# Antibody substitutions against a Paenibacillus DUF2188 protein

The target was a DUF2188 domain-containing protein from Paenibacillus.

Target sequence: MEDERKHNIHITPGEDGGWDIQGSGGRKLSHHRTKEEAGHAGRAEAKKAHTELKIHNKDGRISESVSYGNDPFPPKG

Starting antibody Fv, numbered sequentially along each chain: VH: QVQLVQSGSEVKKPGASVKVSCKASGYSLGYFFASWVRQAPGQGLEWMGWIIAYERSTKYGNNLQGRVTVTTDTSTATAYMEVRSLTSDDTAVYYCARGGYFLNPNSLNVWGQGTLVTVSS VL: DVVMTQSPLSLPVTLGQPASISCRSSQSLVNRNGDTSLNWFQQRPGQSPRRLIYKASKRASGVPDRFSGSGSGTTFTLKISRVEAEDVGIYYCMQGLGGRATFGQGTKVEIK

Here is the predicted structure of the unmutated complex.
Amino acid sequence: MEDERKHNIHITPGEDGGWDIQGSGGRKLSHHRTKEEAGHAGRAEAKKAHTELKIHNKDGRISESVSYGNDPFPPKG
Amino acid sequence: QVQLVQSGSEVKKPGASVKVSCKASGYSLGYFFASWVRQAPGQGLEWMGWIIAYERSTKYGNNLQGRVTVTTDTSTATAYMEVRSLTSDDTAVYYCARGGYFLNPNSLNVWGQGTLVTVSS
Amino acid sequence: DVVMTQSPLSLPVTLGQPASISCRSSQSLVNRNGDTSLNWFQQRPGQSPRRLIYKASKRASGVPDRFSGSGSGTTFTLKISRVEAEDVGIYYCMQGLGGRATFGQGTKVEIK
Repeated sequence: MEDERKHNIHITPGEDGGWDIQGSGGRKLSHHRTKEEAGHAGRAEAKKAHTELKIHNKDGRISESVSYGNDPFPPKG
Repeated sequence: QVQLVQSGSEVKKPGASVKVSCKASGYSLGYFFASWVRQAPGQGLEWMGWIIAYERSTKYGNNLQGRVTVTTDTSTATAYMEVRSLTSDDTAVYYCARGGYFLNPNSLNVWGQGTLVTVSS
Repeated sequence: DVVMTQSPLSLPVTLGQPASISCRSSQSLVNRNGDTSLNWFQQRPGQSPRRLIYKASKRASGVPDRFSGSGSGTTFTLKISRVEAEDVGIYYCMQGLGGRATFGQGTKVEIK
């Protein structure tokens, strides 16, 4: 099933070069010249949204997948 | 370098089916859309549909009446397009094209060489 | 479906002179990211189509700078600043909204 996974944060190659941070529904959240800067911004967005971060390579492969949500033991309070 | 190479021309009778292959090289197929466009002789371009293997998701043009199926085989980096119940109106050159990446299906930035399908009685 | 209408359908041109092709859509082509989903393609005689312009105004890689695109909303123009012999062929606009695609009818450019 792909439905809720579309709400993850993705770092993808920009169509015009550079790197895009994409959020729910494919919304472009920001654009960065380097993958390193996109990495910092993407991690921040995924943490804020409590979701997964997927980092793509230019050849179409996923280079990194990190979860910041779905904690089986969430803190109370 | 990115390249799309299609299967050879075909001659079919009305009522038959045709399946055209499109082999991709120079990129990983799964997150790119594979799109299909046809062109009847002397006519314009008609979008037929696309597939993206990552989500096993497809979309088709409205004027094909459910007769078209697109598929991929990522292990061989090959996209396929099949048209069933052929009529003479399906005589056309069929192109595959690399669509956009991930969530942008319609870039069509690399095209195969085309496959002529001729439907005659 | 979005309807794409090109004009003219036949465009005789003189070498070295400018040429202009118009495309109109039945609705706005601005997508959720604020990009305009309008493309231009060239098909030389006997060849596969080649993308010239994307996002209404951006040249694809390897496309000469004599080609430019403009427009927004529903009205778009492809311009060739100085026509060369190799520019003979059929030009198509295409919308790509909502994961669907629709081509205009094509404009045949030929030398007078």

All structures and binding effects here are model predictions, and experiments might show something different.

## The heavy-chain loops along the target's strands and D59–I62 loop

Variant 1 combined heavy E55F in CDR-H2 with heavy Y101M in CDR-H3. E55 had no steady partner, while Y101 lay against target T12, P13, H56 and G60 and hydrogen-bonded to H56. The result was a large predicted gain over the starting design, and this variant became the current lead.

M101 kept the same neighbours without the hydrogen bond, and F55 reached target G26. Heavy Y27 and F32 gained contact with target D59, and heavy Y31 with G60, though light K58 lost its salt bridge to target D16. Flexible methionine may have let CDR-H1 settle closer, while phenylalanine could cover the exposed backbone of a glycine. Neither substitution could be credited alone.

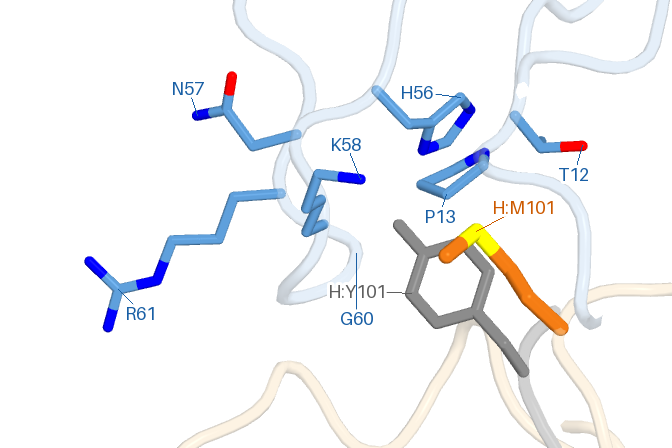
Heavy Y101M near target T12, P13, H56 and G60, with the old side chain in gray, the new one in orange and target residues in blue. Dashes in these pictures mark polar contacts in a single prediction; some don't hold up in repeat predictions, and the text doesn't count them.

Variant 2 paired heavy Y31S in CDR-H1 with light K58Y in CDR-L2. Y31 had touched target H56, G60 and I62, and light K58 had rested against target D16. Predicted binding was weaker than for the current lead.

S31 hydrogen-bonded to the G60 backbone but no longer reached H56 or I62, and light Y58 stayed against D16. The heavy N104 hydrogen bond to target E15 and the light K55 salt bridge to D16 disappeared. Lost aromatic coverage and a disturbed acidic patch were both plausible causes.

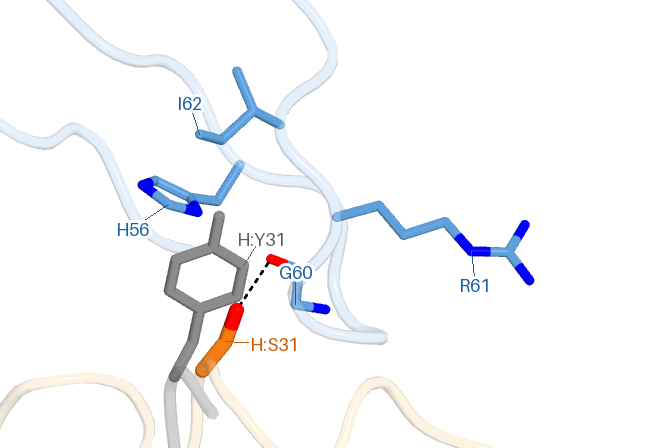
Heavy Y31S beside target H56, G60, R61 and I62.

Variant 3 carried heavy S28E and M101W. In CDR-H1, S28 had touched target G60 and shared a backbone hydrogen bond with D59. M101 had lain among target T12, P13, H56 and G60. The pair was predicted to bind far more weakly.

E28 added a salt bridge to target R61, while W101 reached target K58 and hydrogen-bonded to the P13 backbone. These added contacts did not explain the loss, although either larger side chain might have strained the fit.

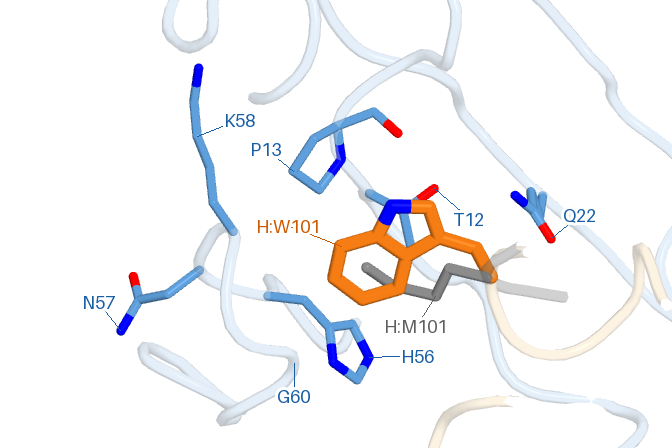
Heavy M101W among target T12, P13, H56, K58 and G60.

Variant 4 made only heavy S28Y, replacing the serine beside target D59 and G60. A large predicted loss followed.

Y28 preserved the backbone bond to D59 but leaned on R61 instead of G60. Heavy Y27 lost contact with D59, and heavy N104 lost its hydrogen bond to target E15. A bulky ring here probably shifted how the antibody sat on the target.

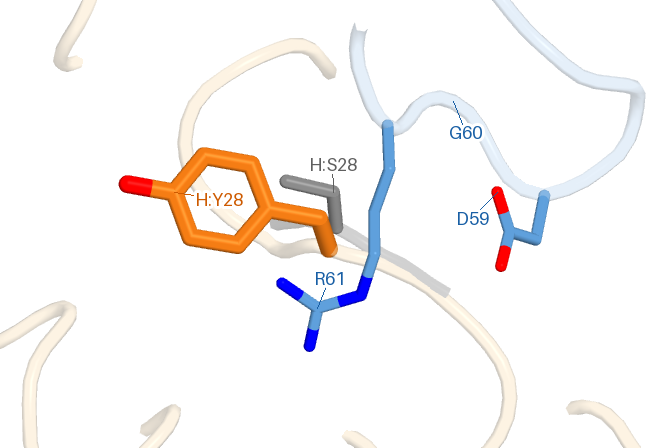
Heavy S28Y next to target D59, G60 and R61.

## CDR-H3 near target Q22 and the neighbouring loops

Variant 5 joined heavy L103N in CDR-H3 to light N33D in CDR-L1. L103 had contacted target Q22 and K28, and light N33 had only grazed K28. Together they were predicted to strengthen binding, and both entered the current lead.

N103 hydrogen-bonded to Q22, light D33 had no lasting contact, and heavy M101 now reached target K58. An amide can pair with glutamine in a way leucine cannot, which may have helped. A longer-range attraction between D33 and the target's basic R27 and K28 also remained possible.

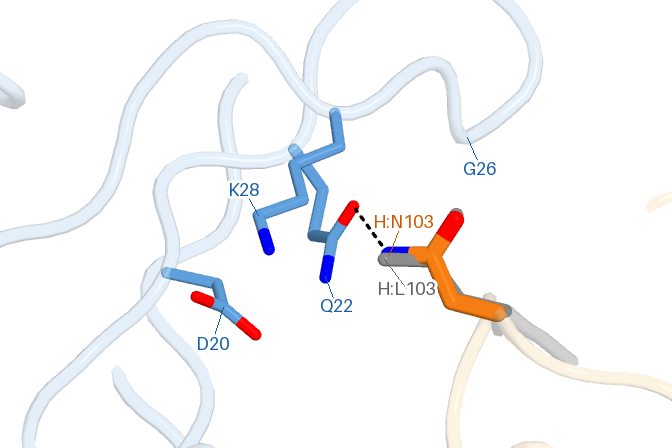
Heavy L103N near target D20, Q22, G26 and K28.

Variant 6 introduced heavy S28A where serine had touched target G60 and bonded to the D59 backbone. Predicted binding was essentially unchanged, so the current lead kept serine.

A28 retained both interactions and also touched target R61, while light K55 came against target D16. Because the hydrogen bond used the main chain, the serine hydroxyl appeared dispensable. Alanine and tyrosine both reached R61, suggesting that size mattered more than that contact.

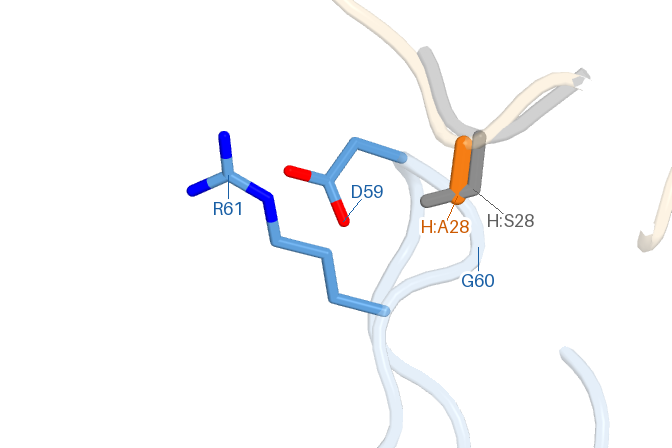
Heavy S28A alongside target D59, G60 and R61.

Variant 7 altered CDR-H1 with heavy S28G and F32H. Both old residues had engaged target D59 and G60. Predicted binding was much weaker.

G28 lost the backbone hydrogen bond and only brushed D59 and R61, and H32 held no steady contact. Heavy M101 left target K58, although light Y54 gained contact with target D16. Glycine may have loosened the loop, or the smaller, more polar histidine may have failed to replace the phenyl surface.

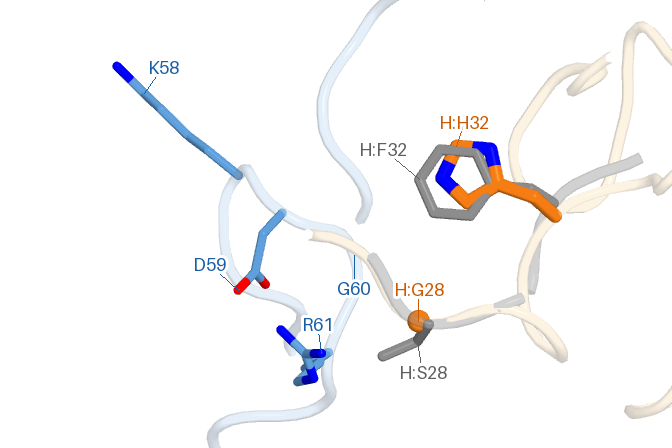
Heavy S28G and F32H near target K58, D59, G60 and R61.

Variant 8 restored starting residues through heavy F55E and N103L. In the current lead, F55 lay across target K6, G25 and G26, and N103 hydrogen-bonded to target Q22. The reversal was predicted to weaken binding.

E55 only skimmed the glycines, L103 returned to Q22 and K28 without the hydrogen bond, and heavy M101 lost target K58. This supported keeping F55 and N103 together, probably for their flat surface and polar pairing, without ranking them.

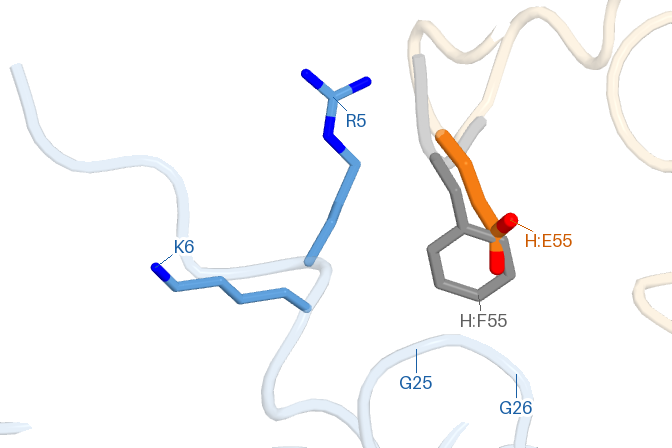
Heavy F55E beside target R5, K6, G25 and G26.

Variant 9 was heavy F102P, at a CDR-H3 residue whose ring had contacted target H10, T12, Q22 and H56. It produced a large predicted loss.

P102 kept only a faint contact with Q22. Heavy Y54 lost its hydrogen bond to target H10, heavy S28 moved from target G60 to R61, and heavy M101 left target K58. The ring probably anchored the loop on the target's strands, though proline's constrained backbone could also have reshaped the loop.

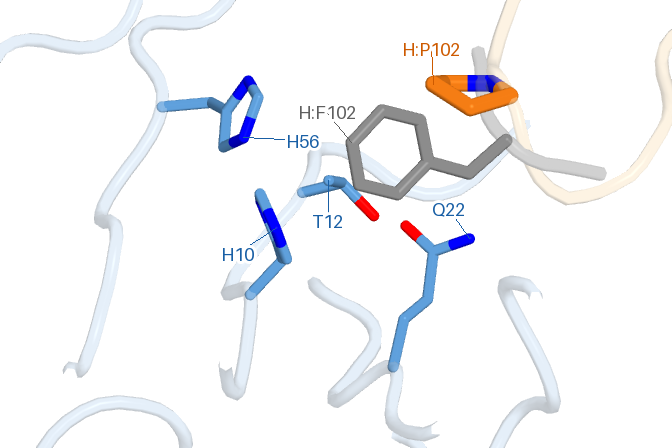
Heavy F102P facing target H10, T12, Q22 and H56.

## CDR-L3 and CDR-H2 at the interface margin

Variant 10 placed light R100S in CDR-L3, where arginine had no stable target contact. It made no appreciable difference to predicted binding and was not carried forward.

S100 likewise found no partner, as expected for a position outside the interface. Heavy M101 lost its contact with target K58, suggesting that this contact mattered little by itself.

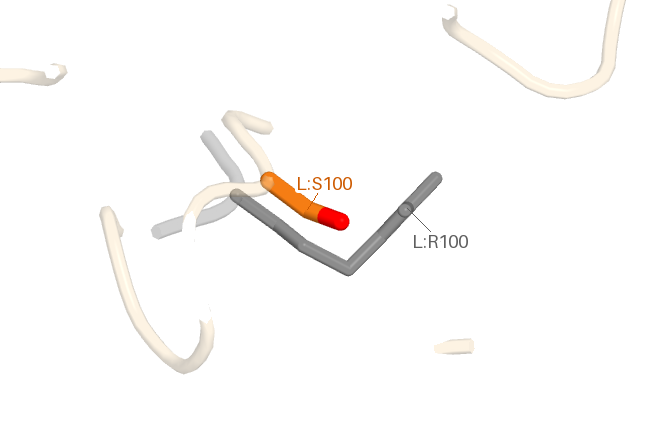
Light R100S, with no target residue close enough to be drawn.

Variant 11 placed heavy I52F in CDR-H2, where isoleucine had no stable target contact. It was predicted to bind more tightly and became the current lead.

F52 did not engage the target either. However, nearby heavy Y54 gained a backbone hydrogen bond to target R5, and light Y54 settled against target D16. The effect was presumably indirect, perhaps because the larger ring supported a favorable CDR-H2 conformation.

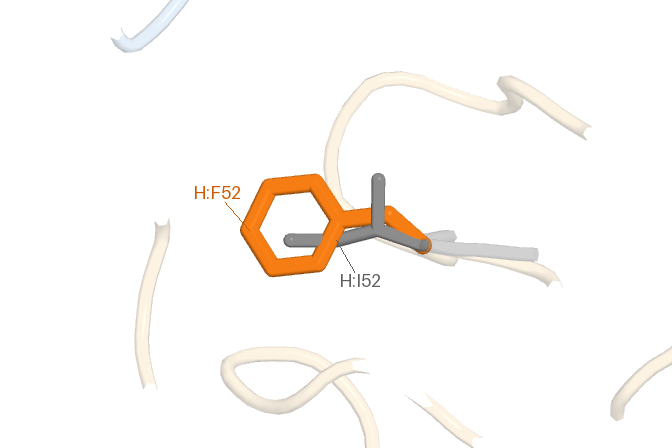
Heavy I52F, with no target residue close enough to be drawn.

## The surface around target H56 and the N-terminal helix

Variant 12 combined heavy Y31S and M101H. Y31 had covered target H56, G60 and I62, and M101 had touched target T12, P13, H56, K58 and G60. The combination was predicted to weaken binding greatly.

S31 again bonded to the G60 backbone while giving up H56 and I62. H101 hydrogen-bonded to H56 but left K58 and G60. Heavy Y54 lost its bond to target H10, and heavy F55 lost target G26. The new polar interactions apparently could not compensate for the reduced packing.

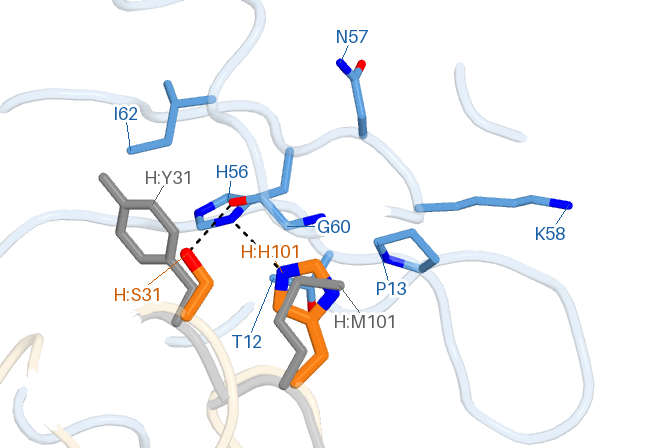
Heavy M101H and Y31S near target T12, P13, H56, G60 and I62.

Variant 13 paired heavy Y54N with light R32E. Heavy Y54 had lain against and hydrogen-bonded to target R5 and H10, while light R32 had scarcely reached target R27. The outcome was a predicted loss.

N54 instead met target E4, with a hydrogen bond between their backbones, and heavy F55 also touched E4. Light E32 had no steady partner, and light Y54 no longer rested on target D16. Removing the ring from R5 and H10 was a likely cause, although the light-chain charge reversal could have contributed.

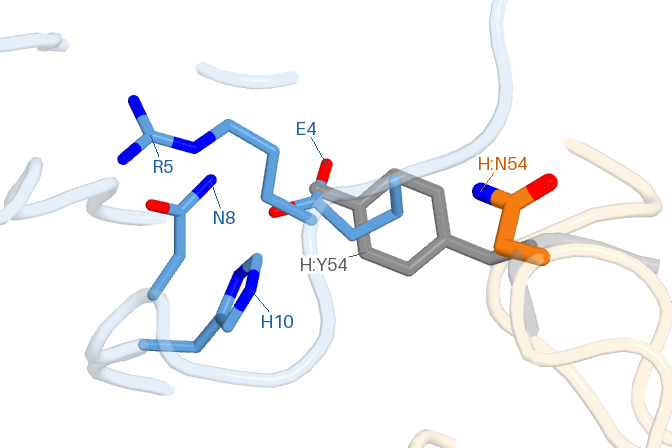
Heavy Y54N beside target E4, R5, N8 and H10.

Variant 14 carried heavy F32L and R56H. F32 had touched target D59 and G60, and R56 had formed a salt bridge with target E2 while lying near the like-charged R5. This variant was predicted to bind much more weakly.

Heavy H56 hydrogen-bonded to R5 but lost E2, and L32 made no steady contact. Heavy S28 and Y31 both left target G60. Losing the salt bridge, loosening CDR-H1, or both seemingly outweighed any relief of charge repulsion.

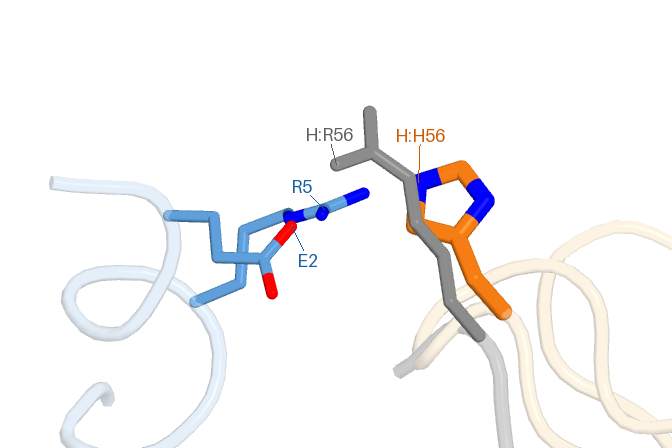
Heavy R56H near target E2 and R5.

Variant 15 made heavy M101L, replacing the methionine among target T12, P13, H56, K58 and G60. Predicted binding stayed about level, and the current lead retained methionine.

L101 kept T12, P13 and G60 but gave up H56 and K58. A medium-sized aliphatic side chain appeared sufficient here.

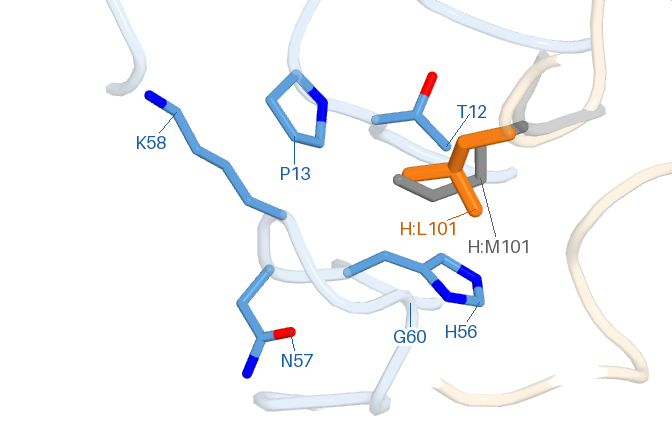
Heavy M101L among target T12, P13, H56, K58 and G60.

## The whole interface

The best design was variant 11, carrying heavy I52F, E55F, Y101M and L103N with light N33D. Its predicted binding was far stronger than that of the starting design, and its interface was modelled with confidence.

Final sequence: VH: QVQLVQSGSEVKKPGASVKVSCKASGYSLGYFFASWVRQAPGQGLEWMGWIFAYFRSTKYGNNLQGRVTVTTDTSTATAYMEVRSLTSDDTAVYYCARGGMFNNPNSLNVWGQGTLVTVSS VL: DVVMTQSPLSLPVTLGQPASISCRSSQSLVNRDGDTSLNWFQQRPGQSPRRLIYKASKRASGVPDRFSGSGSGTTFTLKISRVEAEDVGIYYCMQGLGGRATFGQGTKVEIK

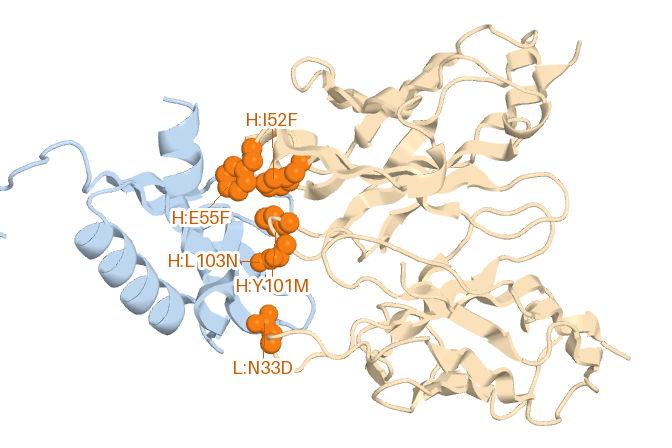
The whole final complex, with the target in pale blue, the binder in pale orange and side chains that differ from the start as orange spheres.

The predictions favored aromatic coverage of the target's strands and D59–I62 loop by heavy F102, Y31 and F32, although only F102 was tested alone. Heavy 101 suited methionine or leucine, and heavy 28 suited a small serine or alanine that preserved the backbone bond to target D59. In CDR-H2, they favored rings at heavy 54 and 55, arginine at heavy 56 opposite target E2, and a supporting phenylalanine at heavy 52. Polar partners completed the modelled interface: heavy N103 met target Q22, while heavy N104 and light R51, Y54, K55 and K58 served the acidic E15–D16 patch.

The clearest things to avoid were a bulky ring at heavy 28 and proline at heavy 102. Paired substitutions also cautioned against glycine or glutamate at heavy 28, tryptophan or histidine at heavy 101, and replacing the contacting rings with smaller side chains. Extra hydrogen bonds or salt bridges did not reliably bring a predicted gain, and the fit of the heavy-chain loops appeared to matter more.